Designing a minibinder for a putative zinc ribbon protein

The target is a putative zinc ribbon domain-containing protein from Flavobacteriaceae, and the sequence used here may be just one domain of it.

Target sequence: MKPVICQSCGLPFTIEISGTNRDGSKNMDYCINCFKNGEFVDHSLSLHELEIKLLEMAEIHNEISLEEAQQIIRILPDLKRWKMSSI

Starting binder, 79 residues: PTEAEEDAAADALYVDILAVIDRGVAAGDSPGVIKATRQELDALVDRYAEAHGLSPTLTLFLKVLSRLLLKHKRKKAAQ

In silico complex, binder last:
């Protein structure tokens, strides 16, 4: 199995920690922390706030390495949620 | 290896990751148990990455995944 990347926060997930649609079924675009009941958990989240949260996961909470956080931050602008306008 | 063989190996890795997590959660919530479980997961992913020639990027994401799954399973067990 290949890891699926949350199209909001950039963290990997599988069906075990996937988001949920309004009907309760699993959403495979977004993880459980980002998408519940068919809606984003934090509608007003900005890319900058997300970058700060990823760095905090690494530096304050020791949940991922700093290298891992920076790798995820590099891909954030290409994710479905943040790709709001096409050129 | 064929794409189907790689997919089967990745599914086997996922099963192994869940088994390590389930044992770690059953062993308890102490910092020592959590640390030992994370180390076992890292070693499992490293062995798989070496055996299958995984890129450093994919190896990194598999380790992050294992840690997030552990966090999730521990949270559910505490409910």

The site on the target includes a strand bearing Leu11, Pro12 and Phe13, loop residues such as Met1, Glu16 and Glu63, and a helix bearing Glu68. The binder meets it mainly through helix 3. Every structure and outcome here comes from computer prediction, with no laboratory measurement behind it. Each step makes substitutions in the binder and is compared with the working design, the best version so far.

1. Q: What does Val64Trp do in helix 3, where valine rests against the target's Pro12, Ile64 and Glu68? A: The calculation strongly disfavors it. No reliable binding arrangement emerges, possibly because the large indole ring cannot fit the space that valine occupies.

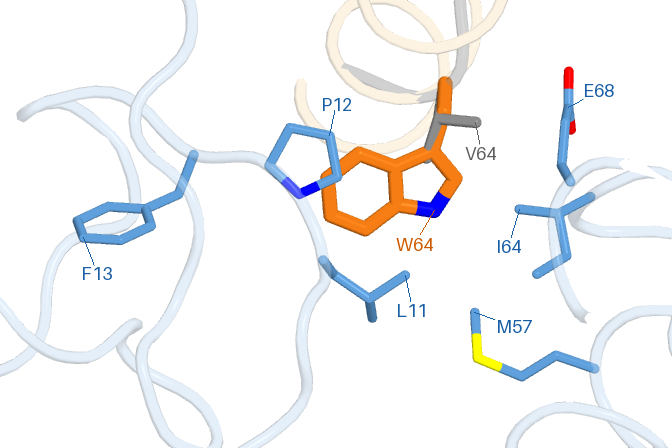
Val64Trp overlaid on the earlier design's pose, with the old side chain gray, the new one orange, and target residues including Pro12, Ile64 and Glu68 blue. Here and below, any dashes link polar atoms that lie close in one sampled model; the description keeps to bonds found in a majority of the models.

2. Q: The binder's Ile17, in helix 1, has no consistent contact with the target, so how does Ile17Val fare? A: It is predicted to strengthen binding and joins the working design. Valine makes no lasting contact either, but binder Tyr14 moves its hydrogen bond from target Thr14 to Glu16, and binder Leu60 and Leu65 reach target Gln71 and Met1, respectively. The smaller side chain may let the helices settle differently.

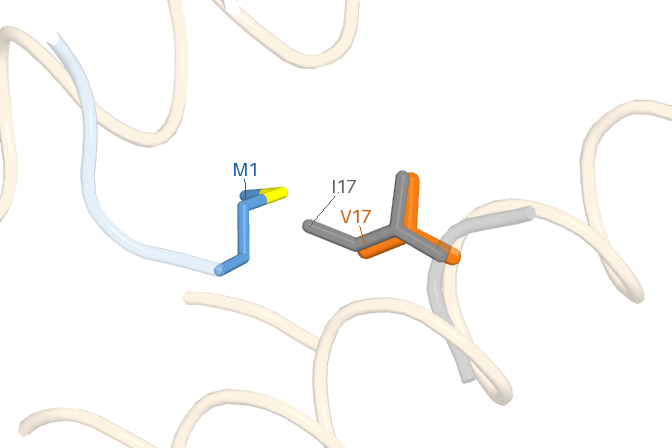
Ile17Val shown with target Met1.

3. Q: What follows from combining Leu60Tyr and His72Asn in helix 3, where leucine touches target Glu68 and Gln71, and histidine touches target Glu16 and Ile17? A: Binding is predicted to weaken greatly. The binder cannot be placed with confidence, and either substitution, or both, could be responsible.

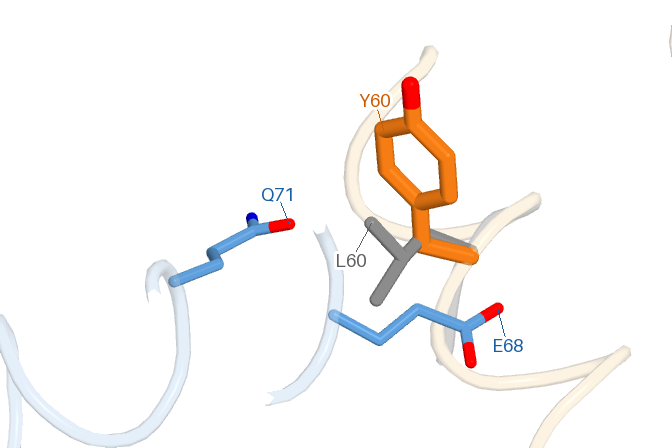
Leu60Tyr shown with target Glu68 and Gln71.

4. Q: The binder's Leu65, in helix 3, lies across target Met1, Pro3, Pro12, Phe13 and Thr14. What is the effect of Leu65Phe? A: It is disfavored by the calculation. Phenylalanine keeps these partners except Met1, and binder Leu69 parts from target Ile17. A flat, rigid ring probably follows this surface less well than leucine.

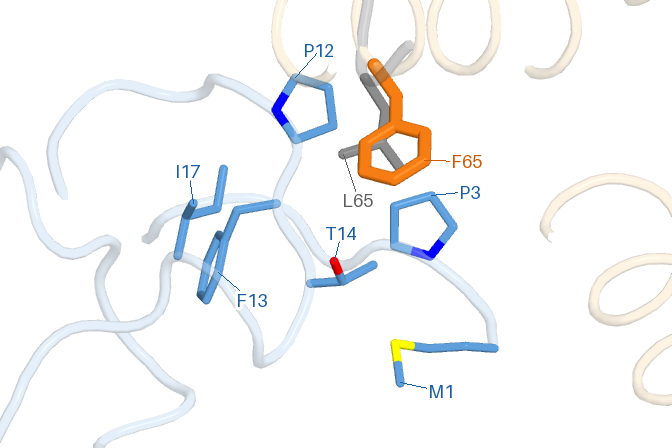
Leu65Phe with target Met1, Pro3, Pro12, Phe13 and Thr14.

5. Q: How do Leu60Asn and Leu69Gly fare together, given that the first of these helix 3 leucines contacts target Glu68 and Gln71, and the second target Ile17? A: The pair is strongly disfavored by the calculation. No dependable complex is predicted. Both remove nonpolar surface, and glycine may also loosen the helix, but their effects cannot be separated.

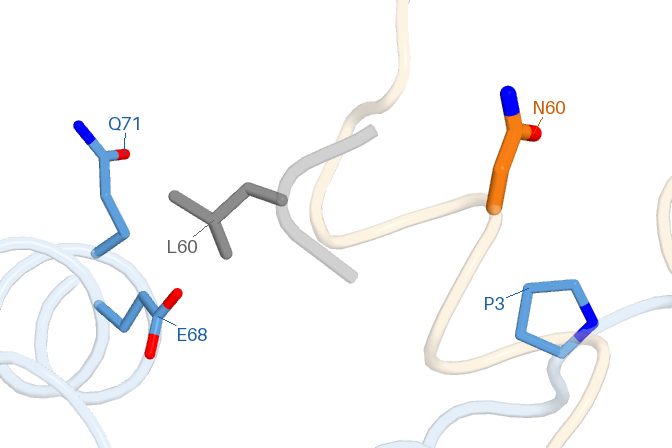
Leu60Asn overlaid on the earlier design's pose, with target Pro3, Glu68 and Gln71.

6. Q: What happens with Leu65Met, at the leucine spanning the target's Met1, Pro3 and Pro12 through Thr14? A: Weaker binding is predicted. Methionine holds on to target Pro3, Pro12 and Thr14 but loses Met1 and Phe13. Being nonpolar seems insufficient here, and leucine's branched shape may matter.

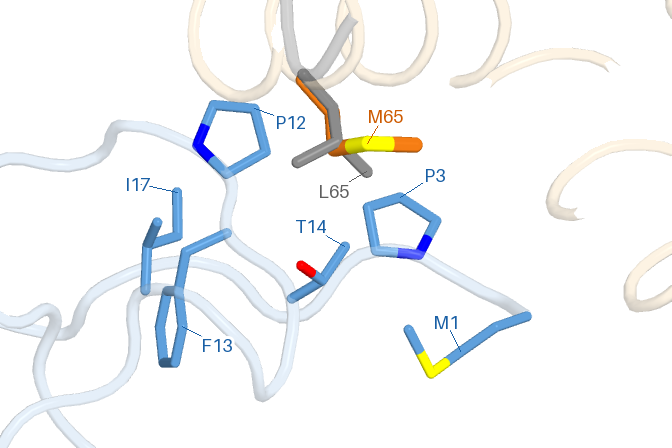
Leu65Met with target Met1, Pro3, Pro12, Phe13 and Thr14.

7. Q: The binder's Lys71, in helix 3, forms a salt bridge with target Glu63. What does Lys71Tyr do? A: It is predicted to weaken binding sharply. The binder's placement becomes uncertain, plausibly because a bulky neutral ring replaces the charge that pairs with the glutamate.

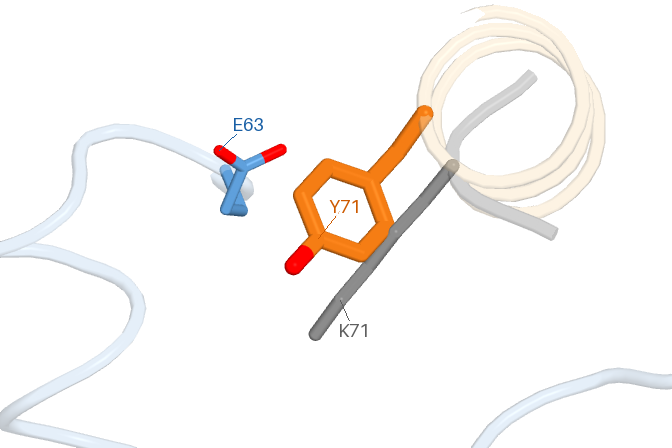
Lys71Tyr shown with target Glu63.

8. Q: What comes of Asp11Ala with Leu65Val, when the helix 1 aspartate only grazes target Met1 and the leucine covers the patch around target Pro12? A: The calculation disfavors the pair. Valine misses target Thr14, and binder Leu68 loses target Pro12. Valine's shorter reach is a possible cause, though Asp11Ala may contribute.

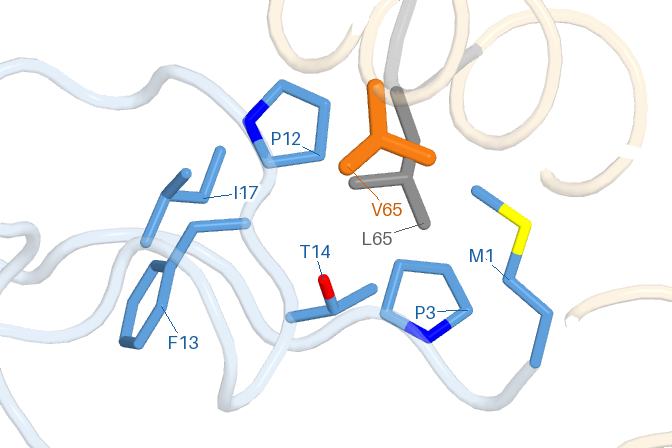
Leu65Val with target Met1, Pro3, Pro12, Phe13 and Thr14.

9. Q: The binder's Ala10, in helix 1, sits against target Met1, and their backbones share a hydrogen bond. How does Ala10Met compare? A: Binding is predicted to weaken. The new methionine touches target Pro3 instead, and the hydrogen bond disappears. This side chain may disturb how the target's N-terminus lies against the binder.

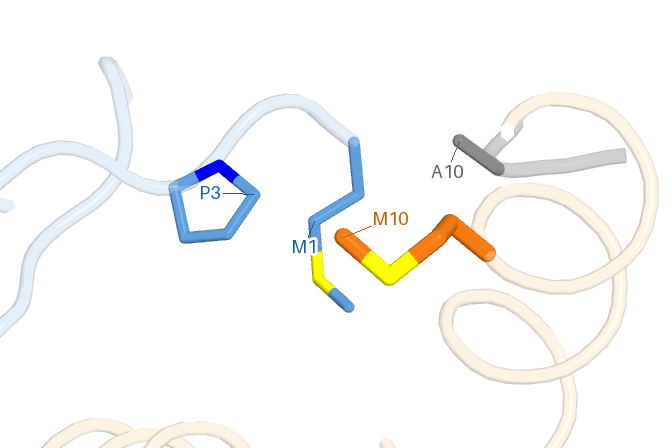
Ala10Met shown with target Met1 and Pro3.

10. Q: What does Val64Tyr do at the valine seated among target Pro12, Ile64 and Glu68? A: A large loss of binding strength is predicted. There is no trustworthy pose to inspect, but as with tryptophan, an aromatic ring is probably too big.

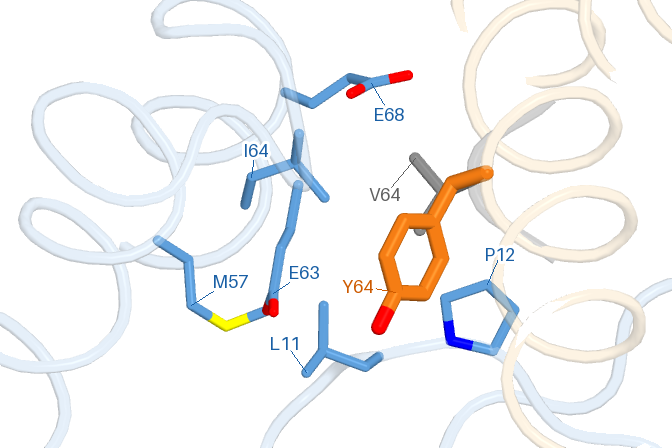
Val64Tyr with target Leu11, Pro12, Met57, Ile64 and Glu68.

11. Q: The binder's Asp7, in helix 1, just brushes target Lys2. What follows when Asp7Lys reverses its charge? A: Predicted binding is essentially unchanged, and the working design keeps aspartate. Lysine finds no stable partner, while binder Leu62 gains contact with target Met1. So marginal a position apparently has little influence in this design.

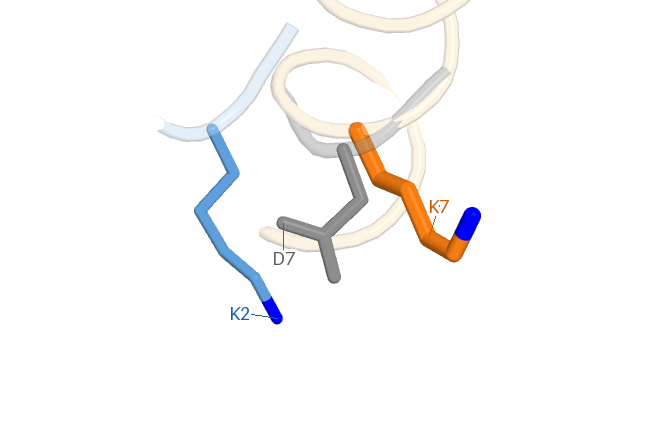
Asp7Lys shown with target Lys2.

12. Q: How does Lys71Asn fare at the lysine paired with target Glu63? A: It is disfavored by the calculation. Asparagine makes no persistent contact, and binder Arg38 in helix 2 loses its hydrogen bond to the backbone of target Asn62. Together with the tyrosine result, this suggests that the salt bridge helps hold this target loop against the binder.

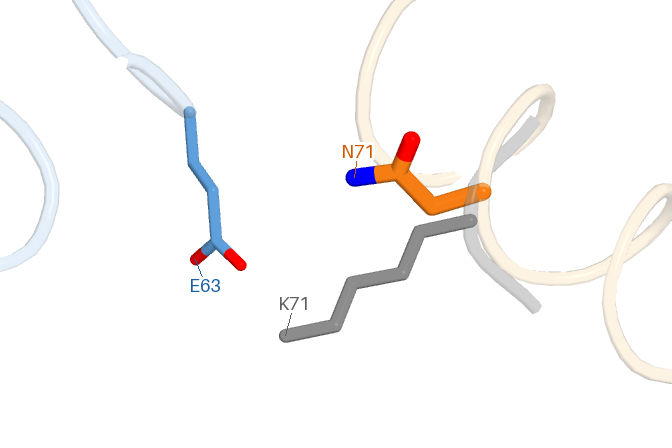
Lys71Asn shown with target Glu63.

13. Q: What is the effect of Val64His, where valine meets target Pro12, Ile64 and Glu68? A: The calculation heavily disfavors it. The complex has no well-defined arrangement. Histidine is smaller than tryptophan or tyrosine, but its polar ring probably still exceeds the room available.

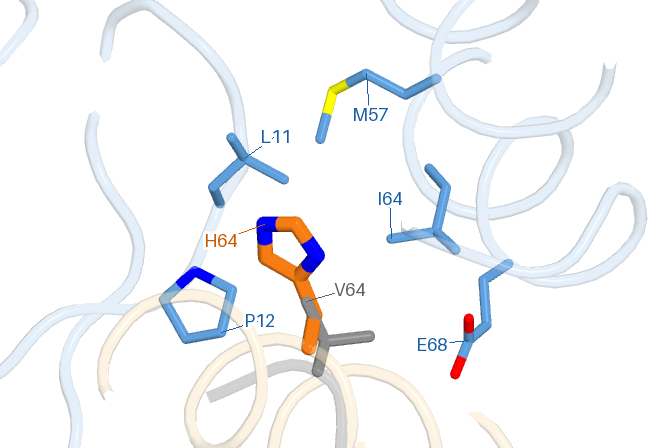
Val64His with target Leu11, Pro12, Met57, Ile64 and Glu68.

14. Q: The binder's Tyr14, in helix 1, leans on target Met1 and hydrogen bonds to target Glu16. What does Tyr14Val do? A: It is predicted to weaken binding. Valine retains the Met1 contact without the hydrogen bond, and binder Leu65 loses target Met1. One possible reason is that valine, which branches close to the backbone, suits this stretch of helix poorly.

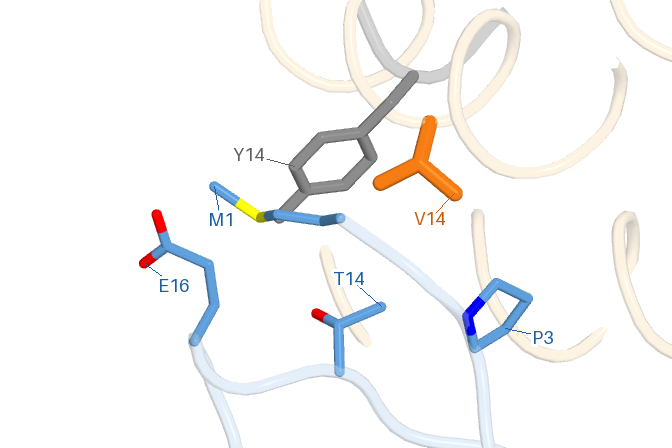
Tyr14Val with target Met1, Pro3, Thr14 and Glu16.

15. Q: What happens with Lys73Arg in helix 3, where lysine forms a salt bridge with target Glu16? A: The calculation favors it, and it enters the working design. Arginine preserves the bridge, while binder Val17 and Leu62 both gain contact with target Met1. Its longer reach and broader charged group may allow the pairing while the binder sits more snugly elsewhere.

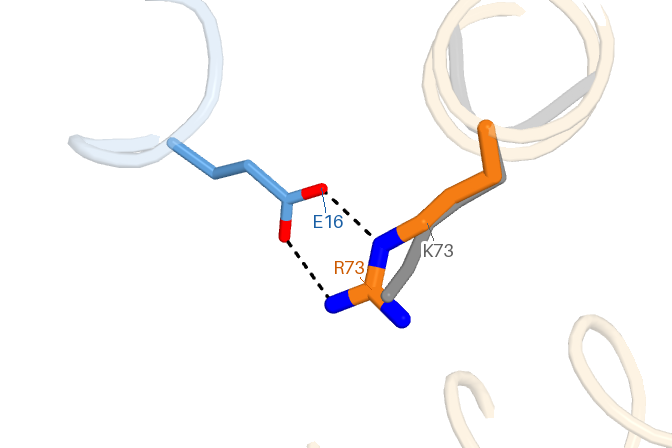
Lys73Arg shown with target Glu16.

16. Q: How does Leu60Phe compare, at the leucine lying against target Glu68 and Gln71? A: Predicted binding stays about level, so leucine remains. The ring keeps both partners and adds target Ile72, but binder Phe61 loses that same residue and other contacts lapse. The gains and losses may cancel.

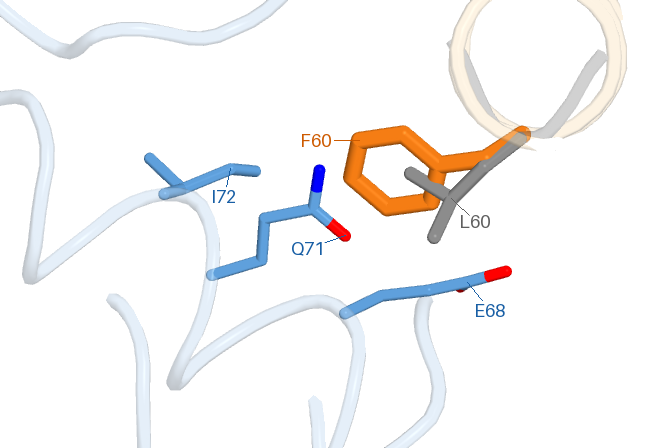
Leu60Phe with target Glu68, Gln71 and Ile72.

17. Q: What does Val64Met do to the valine's fit against target Pro12, Ile64 and Glu68? A: Much weaker binding is predicted. Methionine keeps those contacts and reaches target Ile72, yet binder Phe61 loses Ile72, and binder Leu13 and Val17 lose target Met1. Even a flexible extension here seems to push other parts of the interface apart.

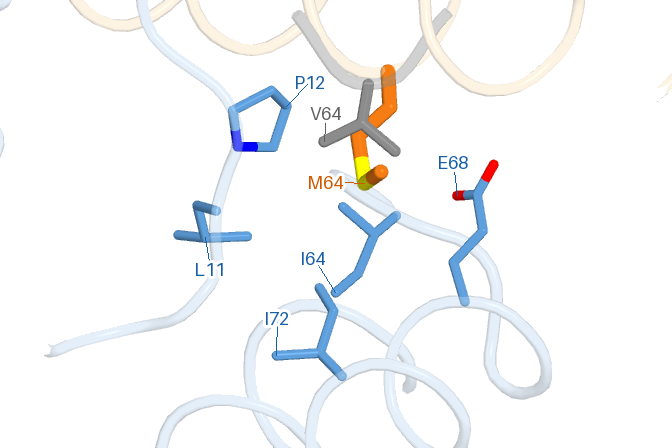
Val64Met with target Pro12, Ile64, Glu68 and Ile72.

18. Q: What follows from Tyr14Glu, at the tyrosine that touches target Met1 and hydrogen bonds to target Glu16? A: It is predicted to strengthen binding and is carried forward. Glutamate keeps the Met1 contact and drops the hydrogen bond, while binder Leu69 gains target Glu16. That bond therefore looks dispensable, and its loss alone is unlikely to explain Tyr14Val. Glutamate suits helices better than valine does, but the contacts give no clear reason for the gain.

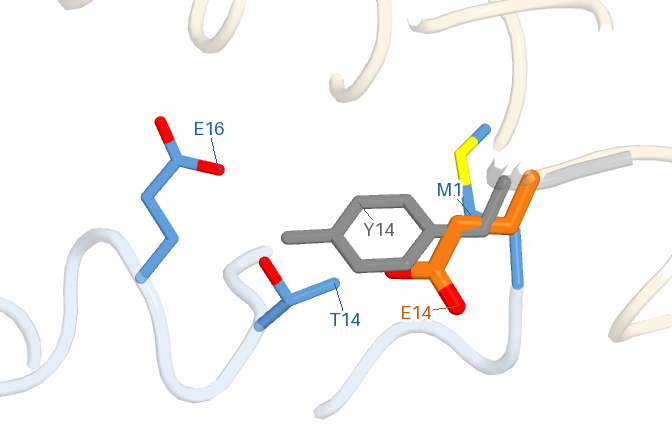
Tyr14Glu with target Met1, Thr14 and Glu16.

19. Q: How do Ala10Leu and Leu60Met fare together, where alanine contacts target Met1 and Lys2, and leucine contacts target Glu68 and Gln71? A: The pair is favored by the calculation, and both are kept. Binder Leu10 touches target Lys2 and preserves the backbone hydrogen bond to Met1 that Ala10Met loses. Binder Met60 keeps leucine's partners, while its neighbor Phe61 trades target Ile72 for Pro3. The fit near the target's N-terminus may improve, but neither substitution can be credited alone.

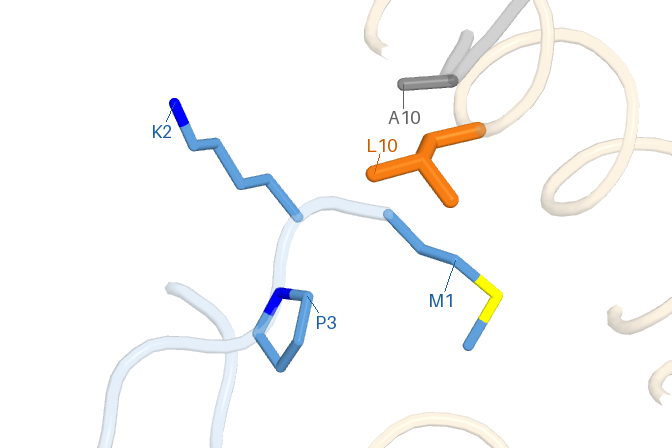
Ala10Leu with target Met1, Lys2 and Pro3.

The best design overall carries Ala10Leu, Tyr14Glu, Ile17Val, Leu60Met and Lys73Arg. The calculation strongly favors it over the start and models its interface with confidence.

Final binder: PTEAEEDAALDALEVDVLAVIDRGVAAGDSPGVIKATRQELDALVDRYAEAHGLSPTLTMFLKVLSRLLLKHRRKKAAQ

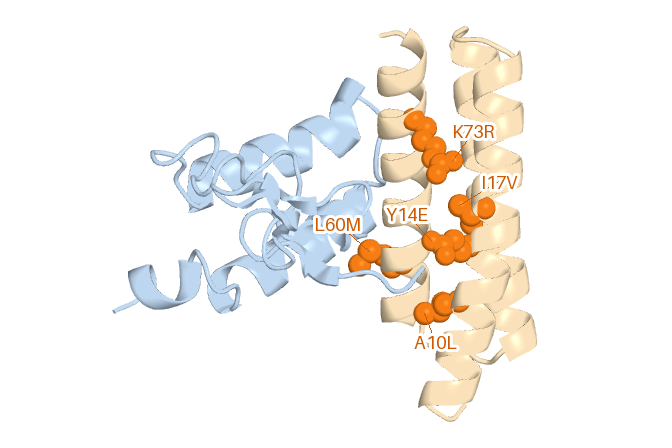
The whole final complex, with the target pale blue, the binder pale orange, and side chains that differ from the start as orange spheres.

For this target, the predictions favor a binder whose helix 3 lays closely fitting nonpolar side chains, those of Phe61, Val64, Leu65 and Leu68, over target Pro12 and its neighbors. Binder position 64 does best with compact valine, and every larger replacement tried is strongly disfavored. Position 65 prefers leucine to phenylalanine or methionine. Position 60 is more tolerant, accepting leucine, phenylalanine and, alongside Ala10Leu, methionine.

Around this core, the predictions favor long, positively charged side chains: binder Lys71 for target Glu63, and binder Arg73 for target Glu16. In binder helix 1, they favor valine at 17, glutamate at 14, and a residue at 10 that preserves the backbone hydrogen bond with target Met1. They argue against added bulk at binder position 64, loss of the charge at 71, valine at 14, methionine at 10, and stripping the nonpolar side chains from 60 and 69 together.